# A nanobody against an Amycolatopsis anti-sigma factor antagonist

Our starting design was a nanobody that rested its CDR1 and CDR3 loops on a largely helical face of an anti-sigma factor antagonist from Amycolatopsis. All the structures and binding effects here were computed, and none was measured. Residues are numbered sequentially along each chain, without an antibody scheme.

The target: MATAETGFSLTVSDGARVVVTGELDLVTSPKLQEALAELVEAGTPAIEADLTGVTFFDSSALNVLLQTQKLVGEREVTLTISPSRQVRRVIDLTGVAEQFTLA

The starting nanobody: QVQLVESGGGLVQAGGSLRLSCAASGYIFNVFFMGWYRQAPGKERELVAGINLENGDTYYADSVKGRFTISRDNAKNTVYLQMNSLKPEDTAVYYCAAIDSTYNMRAYWGQGTQVTVSS

Modelled complex:
Amino acid sequence: MATAETGFSLTVSDGARVVVTGELDLVTSPKLQEALAELVEAGTPAIEADLTGVTFFDSSALNVLLQTQKLVGEREVTLTISPSRQVRRVIDLTGVAEQFTLA
Amino acid sequence: QVQLVESGGGLVQAGGSLRLSCAASGYIFNVFFMGWYRQAPGKERELVAGINLENGDTYYADSVKGRFTISRDNAKNTVYLQMNSLKPEDTAVYYCAAIDSTYNMRAYWGQGTQVTVSS
Repeated sequence: MATAETGFSLTVSDGARVVVTGELDLVTSPKLQEALAELVEAGTPAIEADLTGVTFFDSSALNVLLQTQKLVGEREVTLTISPSRQVRRVIDLTGVAEQFTLA
Repeated sequence: QVQLVESGGGLVQAGGSLRLSCAASGYIFNVFFMGWYRQAPGKERELVAGINLENGDTYYADSVKGRFTISRDNAKNTVYLQMNSLKPEDTAVYYCAAIDSTYNMRAYWGQGTQVTVSS
């Protein structure tokens, strides 16, 4: 499909892994929030967020990850994040790396 | 652009205290995080303490927990670092940074202020 025109892609595989490419911003971050929340509500014990293809990552996206981490912490669910260089830079700069399991 | 003005560094004996200040000005509308980083000679710059200005959450490096306290003024344009029980290992240049949500989370840095803790 020609979704690459927007530069944003989100896919869910095996009901446990969310893969994002492109830009996570105010417009696209809600799609990540919905996908992760749905996996948590379904009782998925180990959720993987593959953000290695993310090229733009703003505070809206960071808030989605923090809110998801809070949600999984209220349950017996784990979240593992595979960051791109940009995502890792933001997480490190803002001091929240230890709140996450980073792969 | 965001401009940062640091103050409060100096020479102090081990066990003493210092209070650093960092005032942000300019286009600060989108600044959501401010923090203090330090760099000792031969070491990499490390985040020491930070505060999320949107929700008030704070971060402290393990090496300073219980000794350092970050705080902010009501206008959220100035942050402070109260440094108590200082050790020679705290000797470094301390930099203030501000992170805004524009330009892909760009960090703005102050010029740095020297903190020297003598034994």

In CDR1, F32 lay against target S59 and L62, and F33 against target T94. In CDR3, I99 and A107 both touched target L93, while M105 reached target D58, S59 and V90. The backbones of binder N104 and M105 hydrogen-bonded to target R89. Each candidate was made from, and compared with, the best design so far, which I'll call the template.

## The far end of CDR2

We began with Y59H, and predicted binding was improved. The binder's tyrosine had no steady partner, whereas histidine settled against target G95. Perhaps the smaller ring suited that loop better in this pose. This candidate became the template.

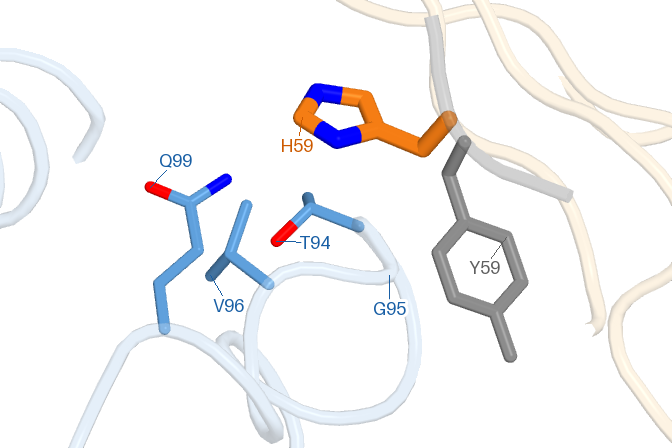
Y59H near target T94, G95, V96 and Q99, with the old side chain gray, the new one orange and the target residues blue. Throughout, dashed lines are the polar contacts of just the one model drawn; the description keeps to bonds found in a majority of the models.

H59E left predicted binding essentially unchanged. Glutamate kept the contact with target G95, added V96 and hydrogen-bonded to Q99, but the cost of taking a charge partly out of water may have offset those gains. The template kept histidine.

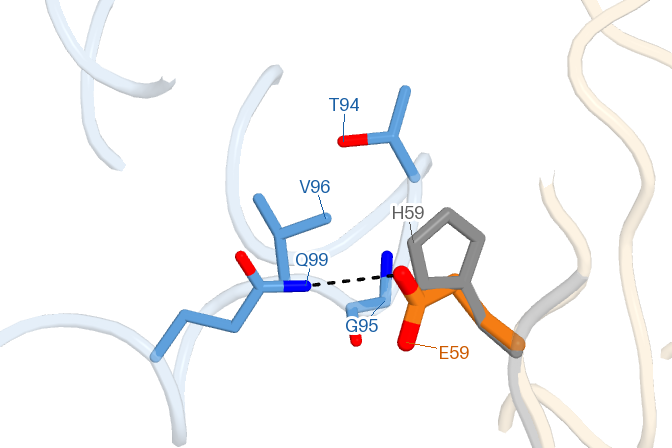
H59E beside target T94, G95, V96 and Q99.

## The hydrophobic contacts of CDR1 and CDR3

F32P was strongly disfavored by the calculation. In the template, the phenyl ring spanned target S59, L62 and T94; with proline, the nanobody could not be placed reliably. Proline lacks that reach and also constrains the backbone, and either could have mattered.

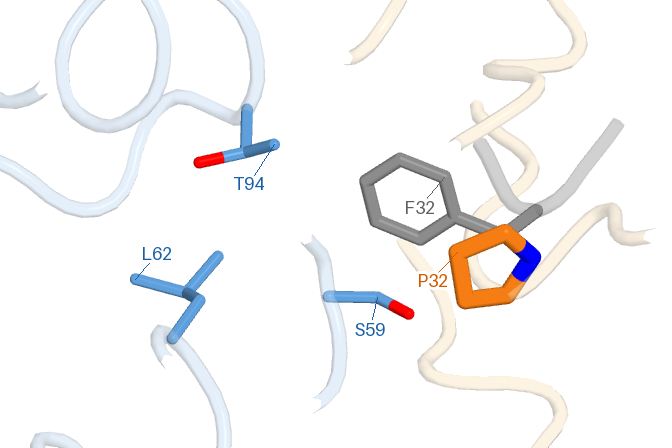
F32P with target S59, L62 and T94.

The swap I99F was predicted to weaken binding greatly. Isoleucine had nestled against target L93, and the candidate had no dependable pose. Both side chains are hydrophobic, so I suspect the larger, flat ring did not fit the space.

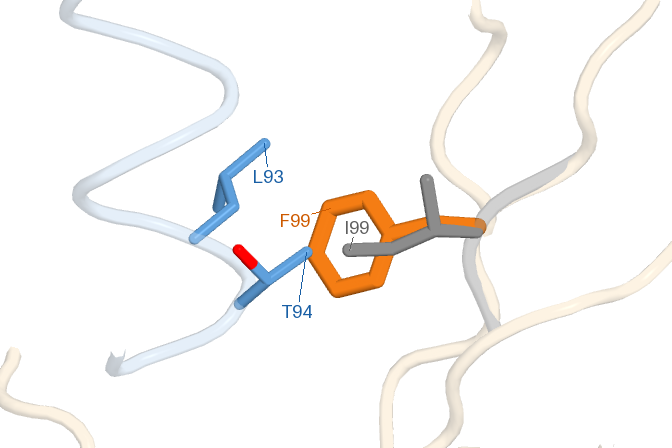
I99F overlaid on the template's pose, near target L93 and T94.

With H59Y + M105F, predicted binding was reduced. Binder residue 59 traded target G95 for L66. Phenylalanine at 105 kept methionine's contacts with target D58 and V90 and the backbone bond to R89, but exchanged S59 for F57 and L93. The whole pose shifted: binder Y37 moved its hydrogen bond from the backbone of target L93 to that of T94, and binder F32 lost target T94. We cannot blame either swap alone, and the template stayed as it was.

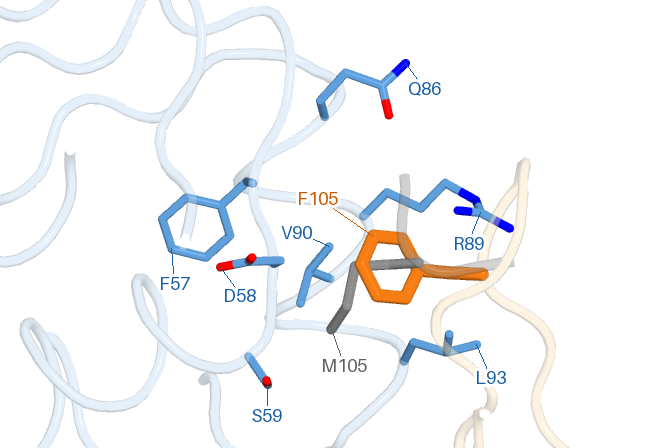
M105F among target F57, D58, S59, Q86, R89, V90 and L93.

## CDR1 and CDR2 along the target helix

Next came N30S + N55I, which was computed to be favorable. Binder position 30 had no lasting contact before or after. Position 55 went from having none to lying against target N63 and L66, a plausible home for a branched hydrocarbon. Around it, binder N52 and E54 gained hydrogen bonds to target N63 and S59 respectively, and binder D57 formed a salt bridge with target K70. Meanwhile, binder N104 let go of target T55, F56 and F57. This comparison did not separate the swaps, and both were carried forward.

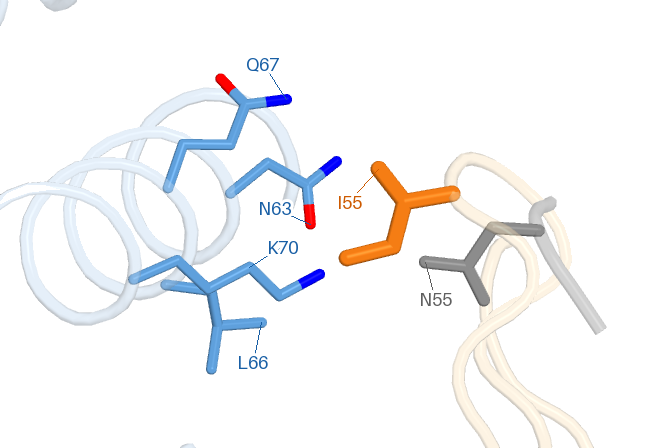
N55I alongside target N63, L66, Q67 and K70.

F32Q sharply reduced predicted binding. The ring's contacts with target S59, L62 and T94 gave way to an uncertain pose. A flexible, polar amide was probably a poor substitute for a broad nonpolar surface.

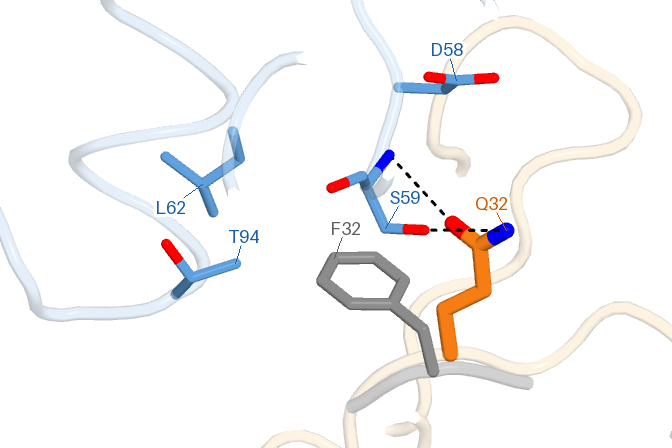
F32Q with target D58, S59, L62 and T94.

H59Y, this time alone, was predicted to strengthen binding. By now histidine touched target V96 and hydrogen-bonded to Q99; tyrosine lay against both and reached L66 as well. Binder F33 also picked up target V96, binder I55 reached target Q67, and the bond from binder Y37 moved to the backbone of target T94. Notice that this reversed our first swap. The intervening changes had apparently given the larger ring a surface to use, and tyrosine returned to the template.

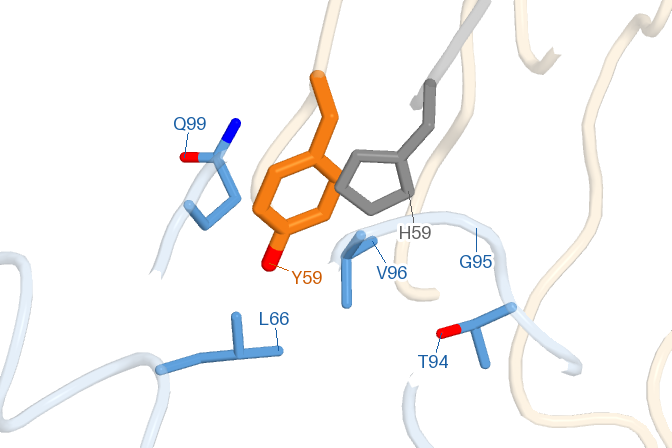
H59Y near target L66, T94, G95, V96 and Q99.

## The CDR3 backbone and the CDR1 rings

With N104G, predicted binding stayed about the same. The hydrogen bond to target R89 came from the binder's backbone, and glycine made it too, suggesting that the side chain added little. The template retained asparagine.

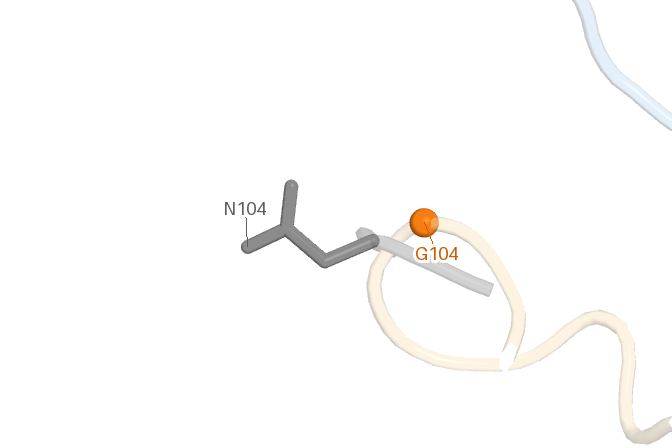
N104G, with no target residue close enough to be drawn.

F33S was computed to be highly unfavorable. Phenylalanine had covered target T94 and V96, and the serine candidate found no convincing placement. A small hydroxyl side chain presumably could not cover the methyl groups of those residues.

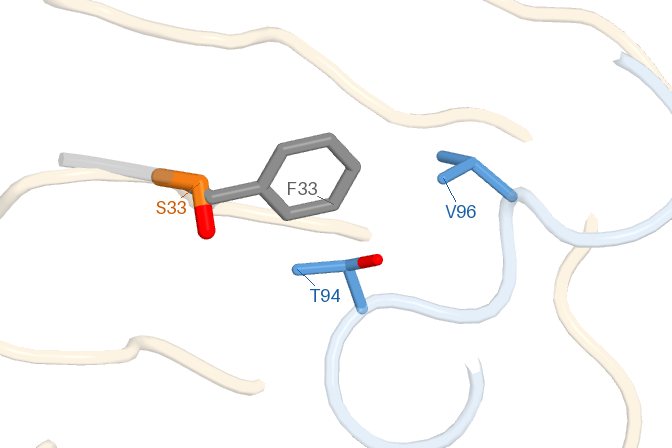
F33S overlaid on the template's pose, beside target T94 and V96.

## Around target S59, N63 and L66

The calculation favored E54Q. Glutamate and glutamine both hydrogen-bonded to target S59 and N63, so the local contacts did not explain the difference. A neutral amide may have been cheaper to bury against uncharged partners, and elsewhere binder Y103 gained a contact with target F56. The swap joined the template.

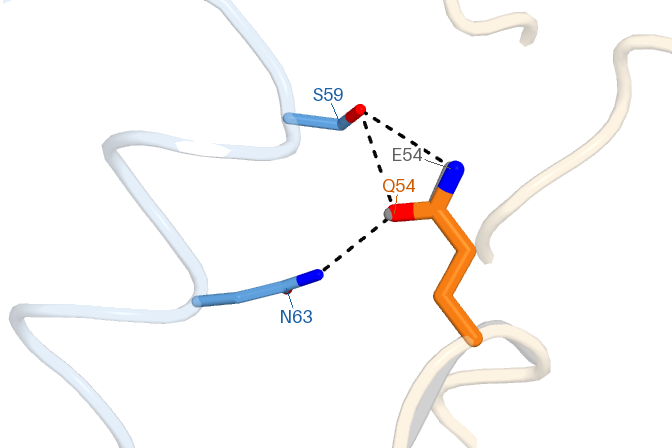
E54Q facing target S59 and N63.

F32R was predicted to weaken binding severely, and left no trustworthy pose. Arginine is large, but it brought a charge to where the ring had met target S59, L62 and T94. Size alone, it seems, was not enough.

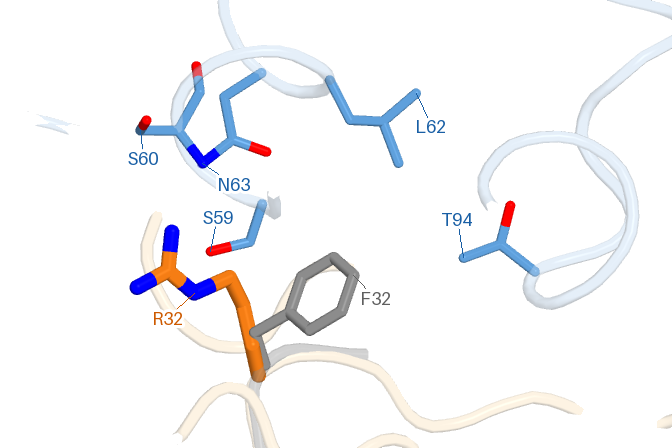
F32R overlaid on the template's pose, with target S59, S60, L62, N63 and T94.

N52S reduced predicted binding, although serine still hydrogen-bonded to target N63. The neighborhood rearranged: binder T58 and Y59 gained contacts with target K70, and the backbone of binder Y60 bonded to target Q99, but binder D57 lost its salt bridge to target K70. That loss may have outweighed the additions, and asparagine stayed.

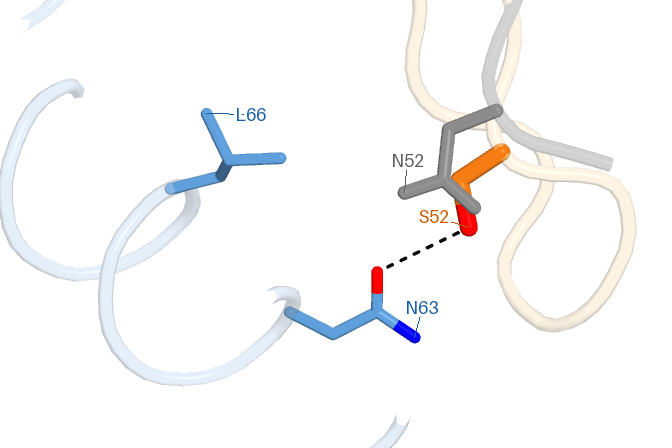
N52S next to target N63 and L66.

Y59F was disfavored by the calculation. Both rings rested on target L66 and Q99, so the contacts offered no clear reason why the hydroxyl mattered. The template kept tyrosine.

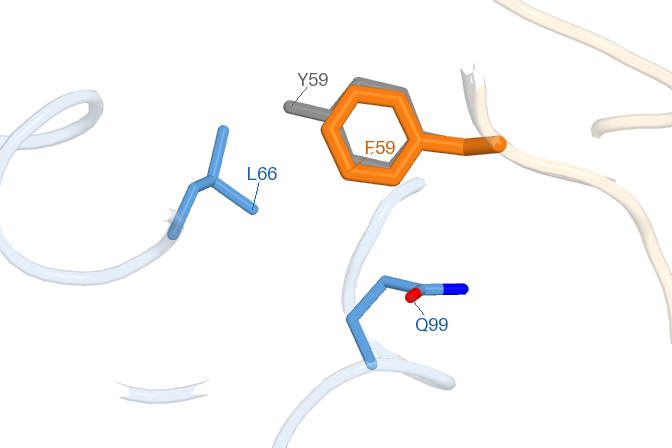
Y59F with target L66 and Q99.

For N52K, predicted binding was greatly reduced. Asparagine had made a compact hydrogen bond to target N63, while lysine gave no reliable complex. Taken with the serine result, this suggests a site particular about side-chain length and bonding geometry.

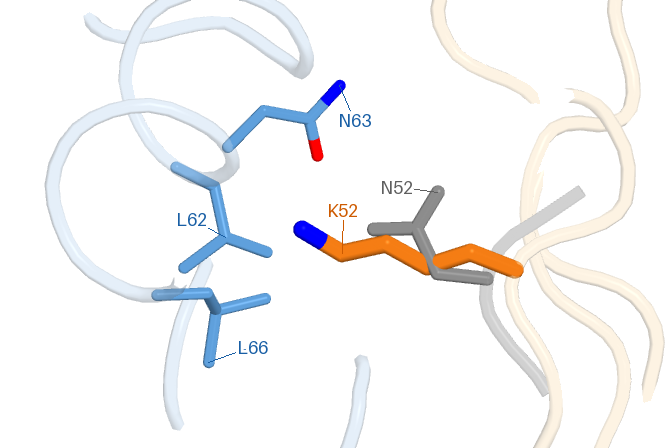
N52K overlaid on the template's pose, near target L62, N63 and L66.

I55N was computed to be very unfavorable. Isoleucine had pressed against target N63 and Q67, whereas asparagine only grazed Q67, and binder Y103 lost target F56. Because binder S30 remained, this candidate isolated the value of isoleucine in this template. Even polar helix residues have carbon stems, which probably gave it something to lean on.

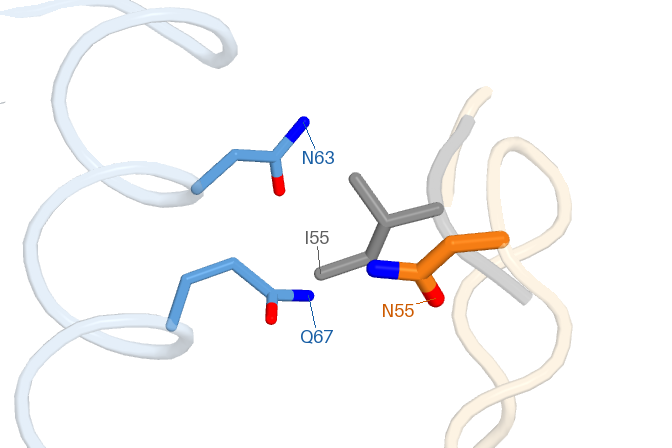
I55N beside target N63 and Q67.

## CDR1 and its neighboring loops

The pair F32Q + S101N was strongly disfavored by the calculation, with no well-defined pose. Binder S101 had only brushed target S59, while binder F32 had covered target S59, L62 and T94. F32Q alone had fared similarly in an earlier template, so it was probably sufficient; the effect of S101N remained unknown.

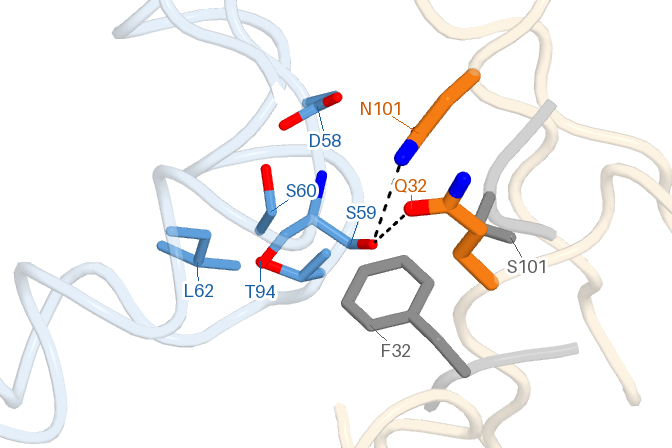
F32Q + S101N with target D58, S59, S60, L62 and T94.

F32N + D57N was predicted to weaken binding markedly, and its placement was also uncertain. It removed both the ring that met target S59, L62 and T94 and the charge that paired with target K70. Either loss could have contributed, and neither swap was kept.

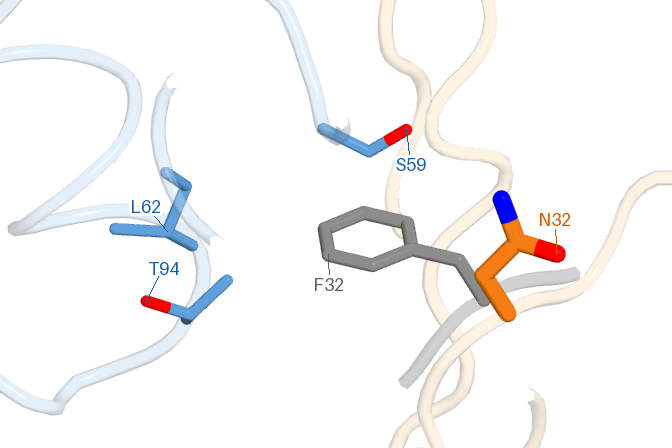
F32N overlaid on the template's pose, near target S59, L62 and T94.

## The interface as a whole

The best design overall carried N30S + E54Q + N55I, with position 59 back at its original tyrosine. Its predicted binding was greatly improved over the start, and its interface was modelled with confidence.

Its sequence: QVQLVESGGGLVQAGGSLRLSCAASGYIFSVFFMGWYRQAPGKERELVAGINLQIGDTYYADSVKGRFTISRDNAKNTVYLQMNSLKPEDTAVYYCAAIDSTYNMRAYWGQGTQVTVSS

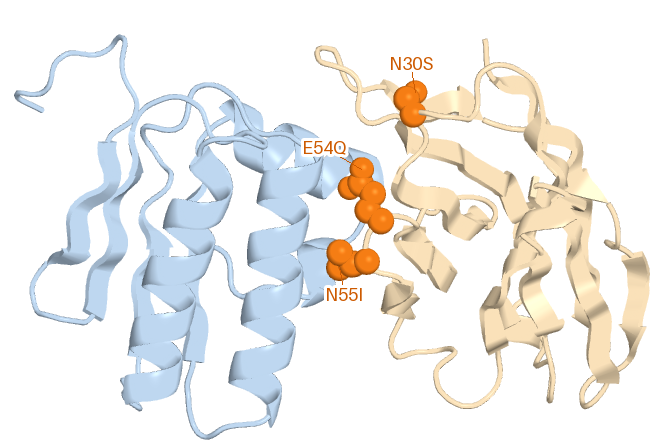
The whole final complex, with the target pale blue, the binder pale orange and the side chains that differ from the start as orange spheres.

So what did this target want? The predictions favored a hydrophobic center, with binder F32 and F33 over target L62, T94 and V96, binder I99 and A107 on target L93, and binder M105 on target V90, its backbone bonded to target R89. Framework Y37 and L47 adjoined this patch, though neither was varied.

In CDR2, they favored neutral amides at 52 and 54 facing target N63, and isoleucine at 55 against the same helix. The best design also kept an acid at 57 opposite target K70, although that was never tested alone. With this arrangement in place, tyrosine was preferred at binder position 59.

The predictions argued against proline, polar or charged residues at binder position 32, serine at 33, phenylalanine at 59 or 99, serine or lysine at 52, and asparagine at 55. And since the preference at binder position 59 reversed along the way, a swap is worth revisiting once its neighbors have changed.